Target, acylphosphatase: MVAYRVFLSGIVQGVGFRAYTKTLAESYGLDGWVRNMPDGRVEVFVQGDKDTVWDFFKKLSEGPPLSKVELMEIRKEVIRDEERGFSVRY

Starting nanobody binder, numbered sequentially along its chain: QVQLVESGGGSVQAGGSLRLSCAASGNTDIILAMGWFRQAPGKEREGVAALIVFSGKTYYADSVKGRFTVSLDNAKNTVYLQMNSLKPEDTALYYCAASVTLGIGRMLPPNVYKYWGQGTQVTVSA

All structures and binding outcomes here are computed, not measured.

## Candidate 1

Thinking about tyrosine in place of Thr101 for the binder. Worth it?

Prediction: Probably not; binding is expected to fall from the starting baseline. Thr101, in the CDR3 loop, rests against the target's Glu73. With tyrosine the complex cannot be modelled reliably, perhaps because the ring is too bulky here.

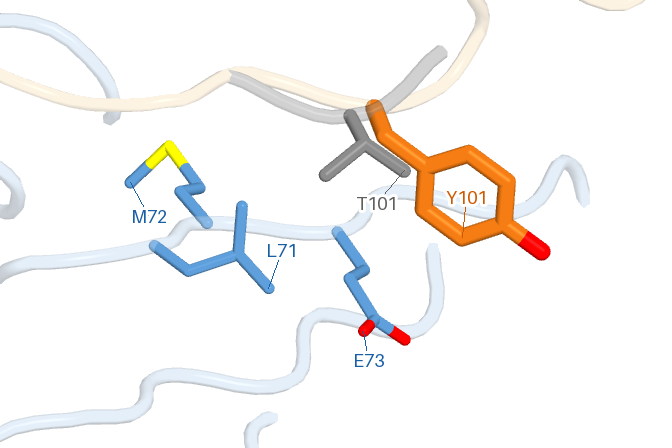
Tyrosine in place of Thr101 by the target's Leu71, Met72 and Glu73, with the old side chain gray, the new one orange and target residues blue. Dashes in these pictures mark polar contacts in a single prediction; the text goes by what most predictions agree on, which may be fewer bonds.

## Candidate 2

Is binding lost with histidine in place of Val100?

Prediction: No, it is roughly preserved. This CDR3 position keeps its backbone hydrogen bond to the target's Ile74, while histidine adds contact with Glu73 and a hydrogen bond to Arg75. The binder's Leu108 also reaches the target's Leu71. These additions bring no clear benefit, so valine stays.

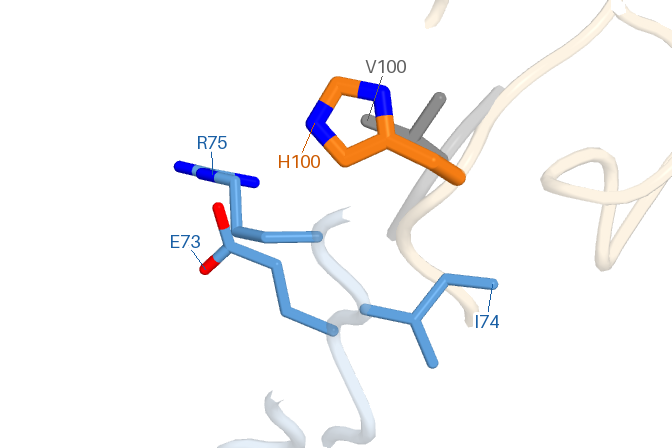
Histidine in place of Val100, with the target's Glu73, Ile74 and Arg75.

## Candidate 3

With threonine in place of Ile30 and glutamate in place of Met107, does the binder hold the target less or more avidly?

Prediction: More avidly, and this becomes the baseline. In CDR1, Thr30 leans on the target's Lys76 as isoleucine did. Position 107, in CDR3, has no lasting target contact either way. The binder's Ser55 gains contact with the target's Lys58, while its Ile104 stops packing against Glu70. More polar side chains may suit these sites, but neither edit can be credited alone.

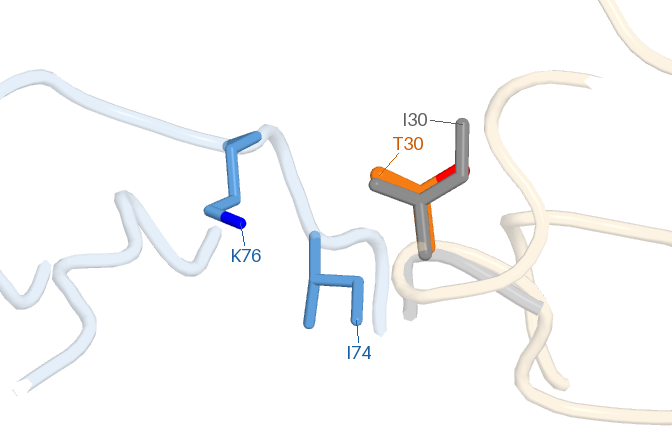
Threonine in place of Ile30, with the target's Ile74 and Lys76.

## Candidate 4

Tighter or looser binding after asparagine in place of Asp29 and methionine in place of Leu32?

Prediction: Much looser, with no dependable pose. In the baseline's CDR1, Asp29 forms a salt bridge with the target's Lys76 and a backbone hydrogen bond to Tyr4. Leu32 nestles against the target's Trp54, Met72 and Ile74. Losing the charge, reshaping the hydrophobic contact, or both could be responsible.

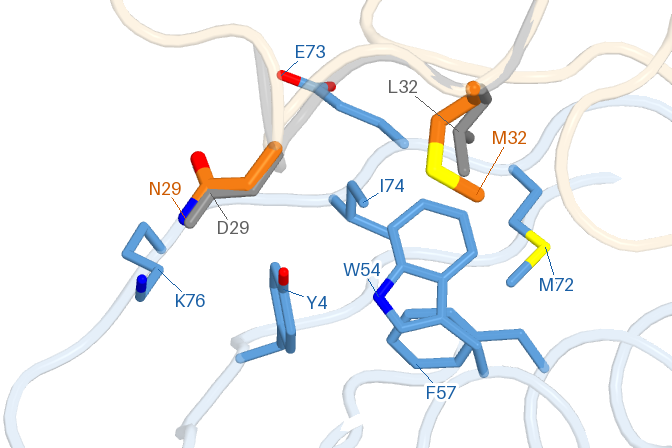
Asparagine in place of Asp29 and methionine in place of Leu32, laid onto the baseline pose by the target's Tyr4, Trp54, Met72, Ile74 and Lys76.

## Candidate 5

Is methionine in place of Ile104 worth synthesizing if my goal is tighter binding?

Prediction: No, it probably binds far worse. Ile104, in CDR3, sits against the target's Val69 and shares a backbone hydrogen bond with Glu70. Methionine leaves the docking uncertain, suggesting that a compact, branched side chain fits better than a long, flexible one.

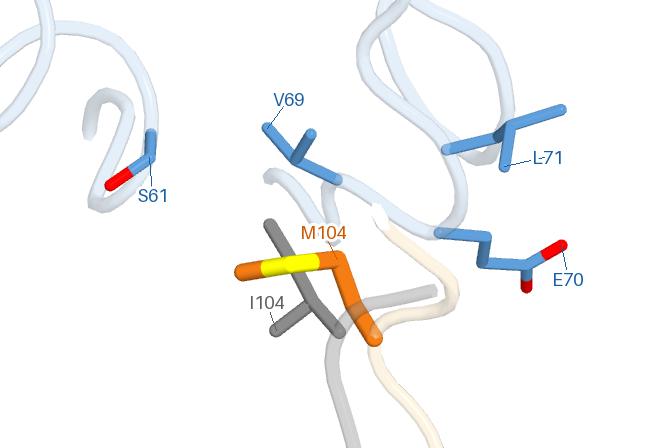
Methionine in place of Ile104, with the target's Val69, Glu70 and Leu71.

## Candidate 6

Would you call serine in place of Thr101 a gain or a loss for binding?

Prediction: Seemingly a loss. The baseline's Thr101 only grazes the target's Leu71, Met72 and Glu73. Serine settles against Glu73, and the binder's Ile104 regains its packing on Glu70. Those contacts do not explain the decline; threonine's branched shape may help hold CDR3 in position.

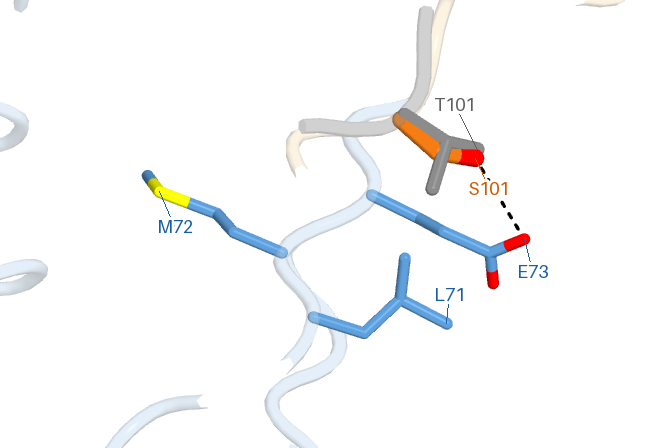
Serine in place of Thr101, with the target's Leu71, Met72 and Glu73.

## Candidate 7

Thinking about arginine in place of Leu102 and lysine in place of Arg106. Worth it?

Prediction: Probably not; binding is expected to fall sharply, and no trustworthy pose emerges. In the baseline's CDR3, Leu102 pairs backbone to backbone with the target's Met72, while Arg106 makes no persistent contact. A charge beside hydrophobic Met72 is a plausible culprit, but the edits are not separated.

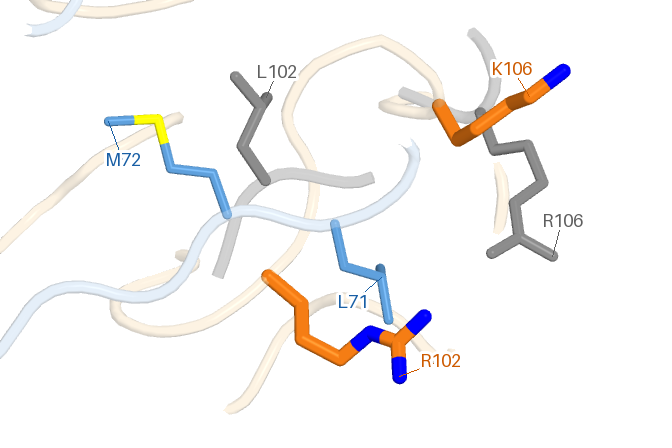
Arginine in place of Leu102 and lysine in place of Arg106, laid onto the baseline pose by the target's Leu71 and Met72.

## Candidate 8

Is binding lost with alanine in place of Asp29?

Prediction: Yes, it declines steeply, and the binder's placement becomes unreliable. Alanine cannot make aspartate's salt bridge to the target's Lys76. With Leu32 intact this time, the result points to Asp29 as important in its own right.

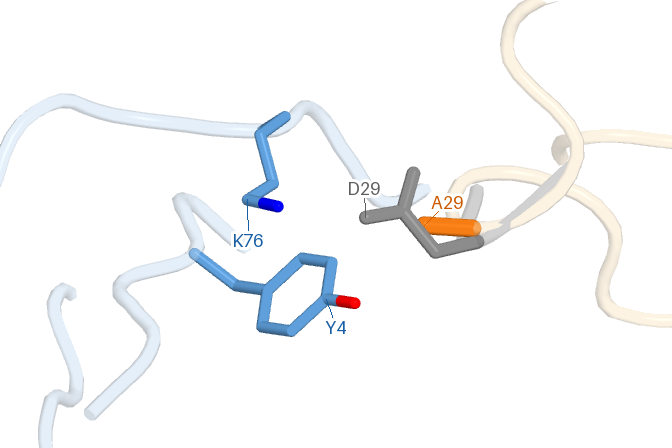
Alanine in place of Asp29, laid onto the baseline pose by the target's Tyr4 and Lys76.

## Candidate 9

Does methionine in place of Ile31 make the binder hold on less or more avidly?

Prediction: Less avidly. Both side chains at this CDR1 position merely brush the target's Trp54, so contacts offer no explanation. Isoleucine may help support the loop.

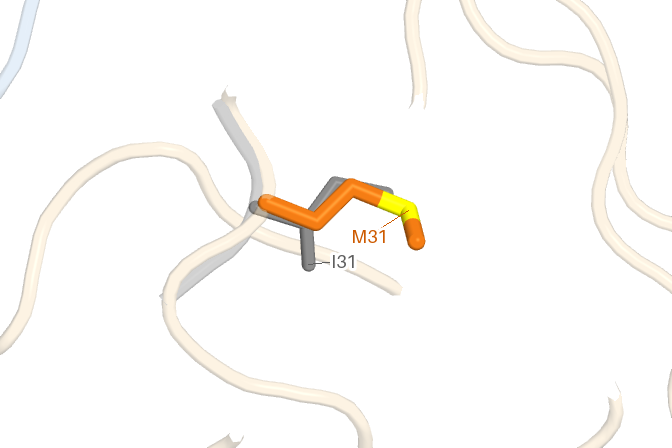
Methionine in place of Ile31, with no target residue close enough to draw.

## Candidate 10

Tighter or looser binding after glycine in place of Asp29?

Prediction: Much looser. Glycine keeps neither the salt bridge to the target's Lys76 nor the hydrogen bond to Tyr4, and the binder's Val53 slips off the target's Trp54. Every replacement tried for Asp29 removes its negative charge, which is probably what this site needs.

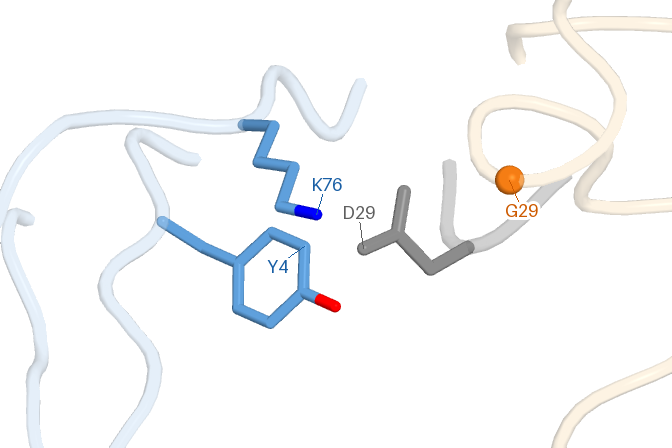
Glycine in place of Asp29, with the target's Tyr4 and Lys76.

## Candidate 11

Is alanine in place of Thr101 worth making for tighter binding?

Prediction: No, it probably binds far worse. Alanine lies against the target's Glu73, which threonine only skims, but the binder's Ser55 loses the target's Lys58. Serine retains threonine's hydroxyl and suffers less, so both that group and the branching may matter.

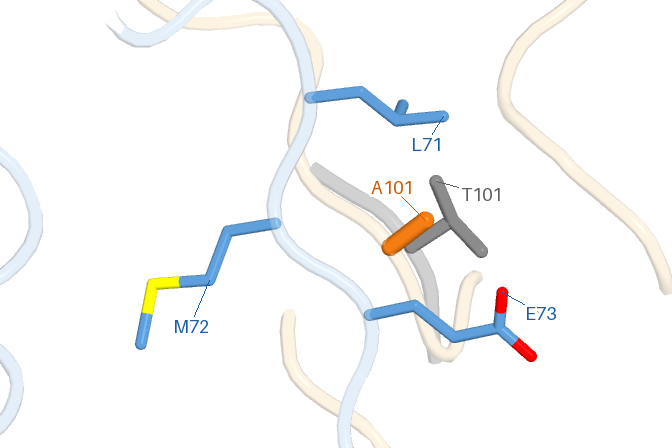
Alanine in place of Thr101, with the target's Leu71, Met72 and Glu73.

## Candidate 12

In your view, is lysine in place of Ser55 a gain or a loss for binding?

Prediction: Seemingly a loss. This CDR2 position still touches the target's Lys58, now bringing like charges together. The binder's Val53 loses the target's Trp54, and its Phe54 loses Met72, suggesting that the longer side chain displaces the loop.

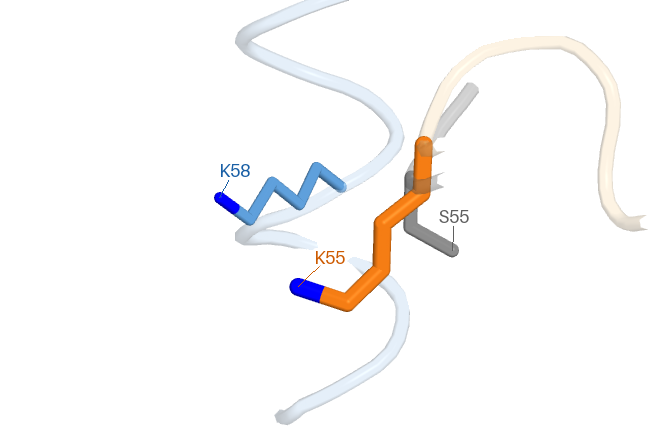
Lysine in place of Ser55, with the target's Lys58.

## Candidate 13

Thinking about tryptophan in place of the binder's Phe54. Worth it?

Prediction: Probably not; a large drop in binding is expected. In CDR2, Phe54 fits against the target's helical Trp54, Phe57, Lys58 and Ser61, plus Met72 on the strand. Tryptophan touches the same residues, but the binder's Ser55 loses Lys58. The larger ring may overfill this largely hydrophobic site.

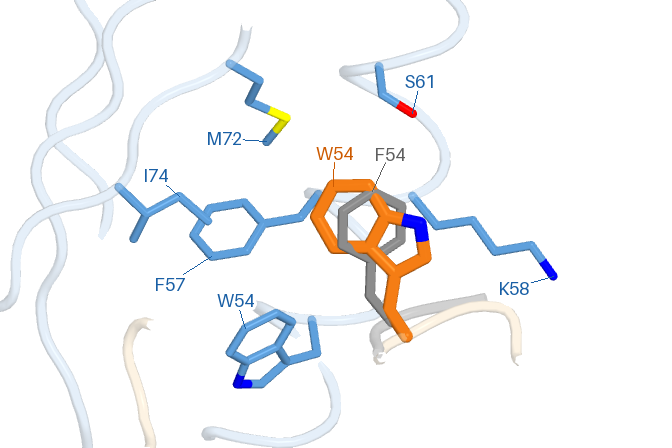
Tryptophan in place of the binder's Phe54, with the target's Trp54, Phe57, Lys58, Ser61 and Met72.

## Candidate 14

Is binding lost with tyrosine in place of Arg106?

Prediction: Yes, it declines. Neither residue at this CDR3 position engages the target consistently, so the contacts leave the result unexplained.

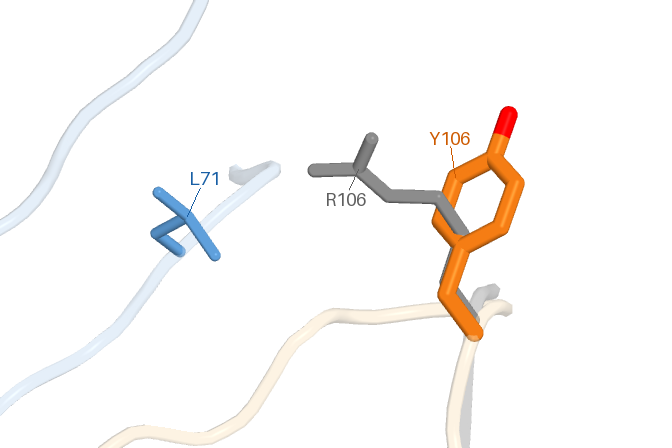
Tyrosine in place of Arg106, with the target's Leu71.

## Candidate 15

With isoleucine in place of Leu102 and alanine in place of Ile104, is the target bound less or more avidly?

Prediction: Less avidly. Both backbone hydrogen bonds, to the target's Met72 and Glu70, survive. Ile102 adds packing against Met72 and the binder's Thr101 against Glu73, but Ala104 no longer reaches Val69. That lost hydrophobic contact may outweigh the additions, though neither edit is tested alone.

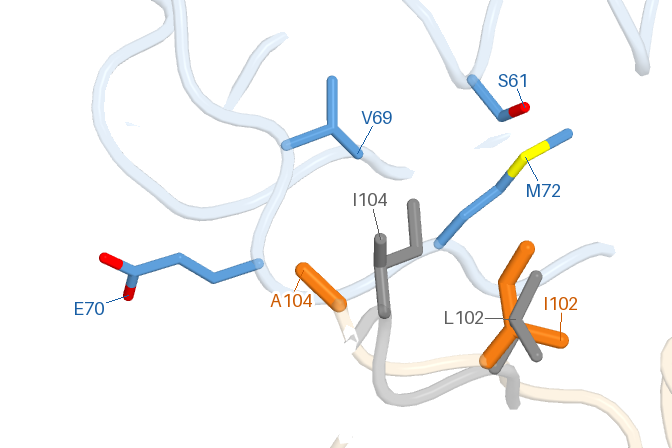
Isoleucine in place of Leu102 and alanine in place of Ile104, with the target's Val69, Glu70 and Met72.

## Candidate 16

Tighter or looser binding after tyrosine in place of Ser55?

Prediction: Looser. Tyrosine keeps serine's contact with the target's Lys58, but the binder's Leu32 parts from the target's Trp54. Since neutral tyrosine and charged lysine both disturb other contacts, size looks like the shared problem.

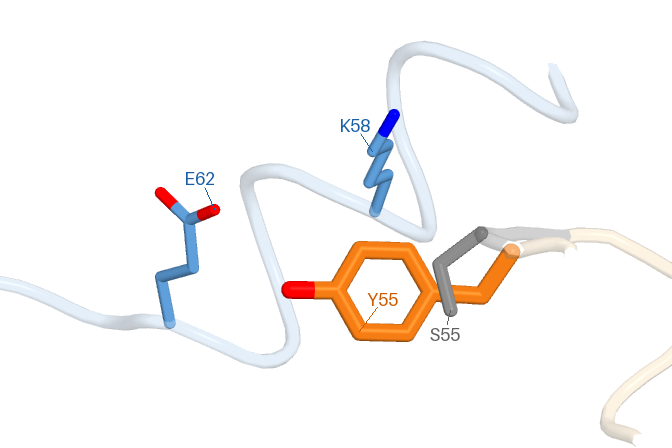
Tyrosine in place of Ser55, with the target's Lys58 and Glu62.

## Candidate 17

Is phenylalanine in place of Leu102 worth synthesizing for tighter binding?

Prediction: No, it probably binds worse. Phenylalanine lies against the target's Met72 but gives up leucine's backbone hydrogen bond to it. The binder's Val100 also loses its backbone bond to Ile74, its Leu32 leaves Met72, and its Ser55 leaves Lys58. The ring seems to pry CDR3 from the target strand.

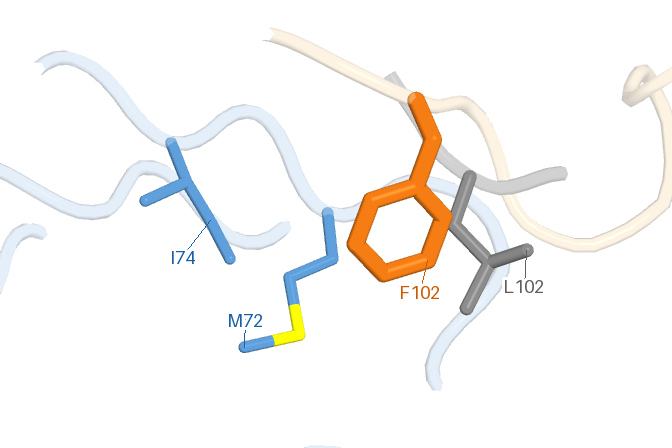
Phenylalanine in place of Leu102, with the target's Met72 and Ile74.

## Candidate 18

Would you call arginine in place of Gly103 a gain or a loss for binding?

Prediction: Seemingly a gain, and it joins the baseline. Gly103, in CDR3, hardly reaches the target's Glu70 and Leu71, whereas arginine packs against Leu71. Its long hydrocarbon stem probably covers surface that glycine leaves bare. Nearby Glu70 may welcome the charge, though no salt bridge appears.

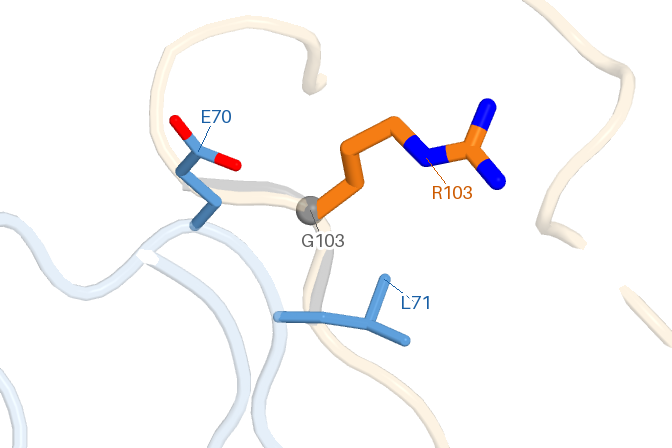
Arginine in place of Gly103, with the target's Glu70 and Leu71.

## Candidate 19

Thinking about histidine in place of Val100, now with Thr30, Arg103 and Glu107 in the binder. Worth it?

Prediction: Probably, yes. A gain in binding is expected, and the edit is kept. Histidine shows only the backbone hydrogen bond to the target's Ile74 that valine already makes, so contacts do not explain the gain. The same edit is about neutral in the starting design, suggesting that its value depends on the other edits.

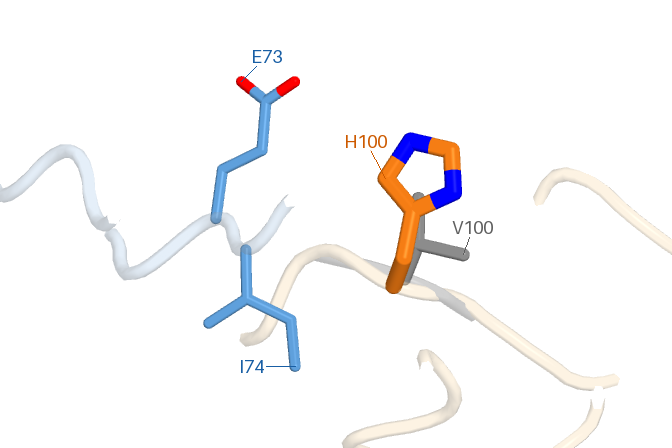
Histidine in place of Val100, with the target's Glu73 and Ile74.

## What the target wants

The best design overall: QVQLVESGGGSVQAGGSLRLSCAASGNTDTILAMGWFRQAPGKEREGVAALIVFSGKTYYADSVKGRFTVSLDNAKNTVYLQMNSLKPEDTALYYCAASHTLRIGRELPPNVYKYWGQGTQVTVSA

It carries Thr30, His100, Arg103 and Glu107, has a confidently modelled interface, and is predicted to bind far better than the start.

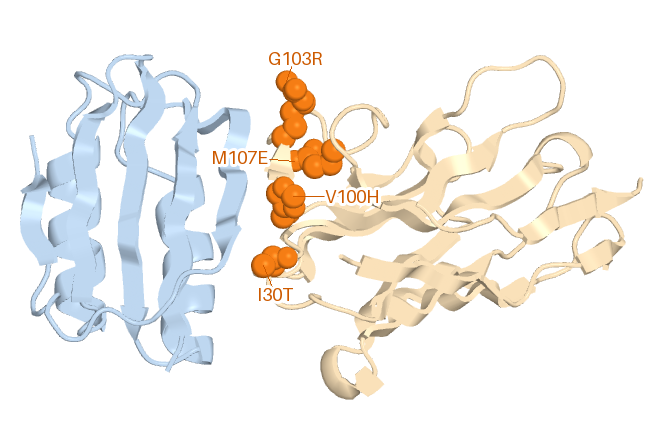
The whole final complex, with the target pale blue, the binder pale orange and side chains that differ from the start as orange spheres.

The predictions favor a CDR3 that runs along the target's strand from Val69 to Ile74, with binder positions 100, 102 and 104 making backbone hydrogen bonds to Ile74, Met72 and Glu70. In that loop they prefer histidine at 100 alongside the other kept edits, threonine at 101, leucine at 102, arginine at 103 against the target's Leu71, and isoleucine at 104 against its Val69.

Elsewhere they favor an acidic Asp29 on the binder facing the target's Lys76. The hydrophobic patch around the target's Trp54 and Met72 suits the binder's Leu32, Val53 and Phe54, with a small Ser55 beside the target's Lys58.

They argue against removing the binder's charge at 29, adding bulk at 54, 55 or 102, or making 101 larger or smaller. Even the binder's Ile31 and Arg106, with little or no target contact, look better left alone than replaced as tried here.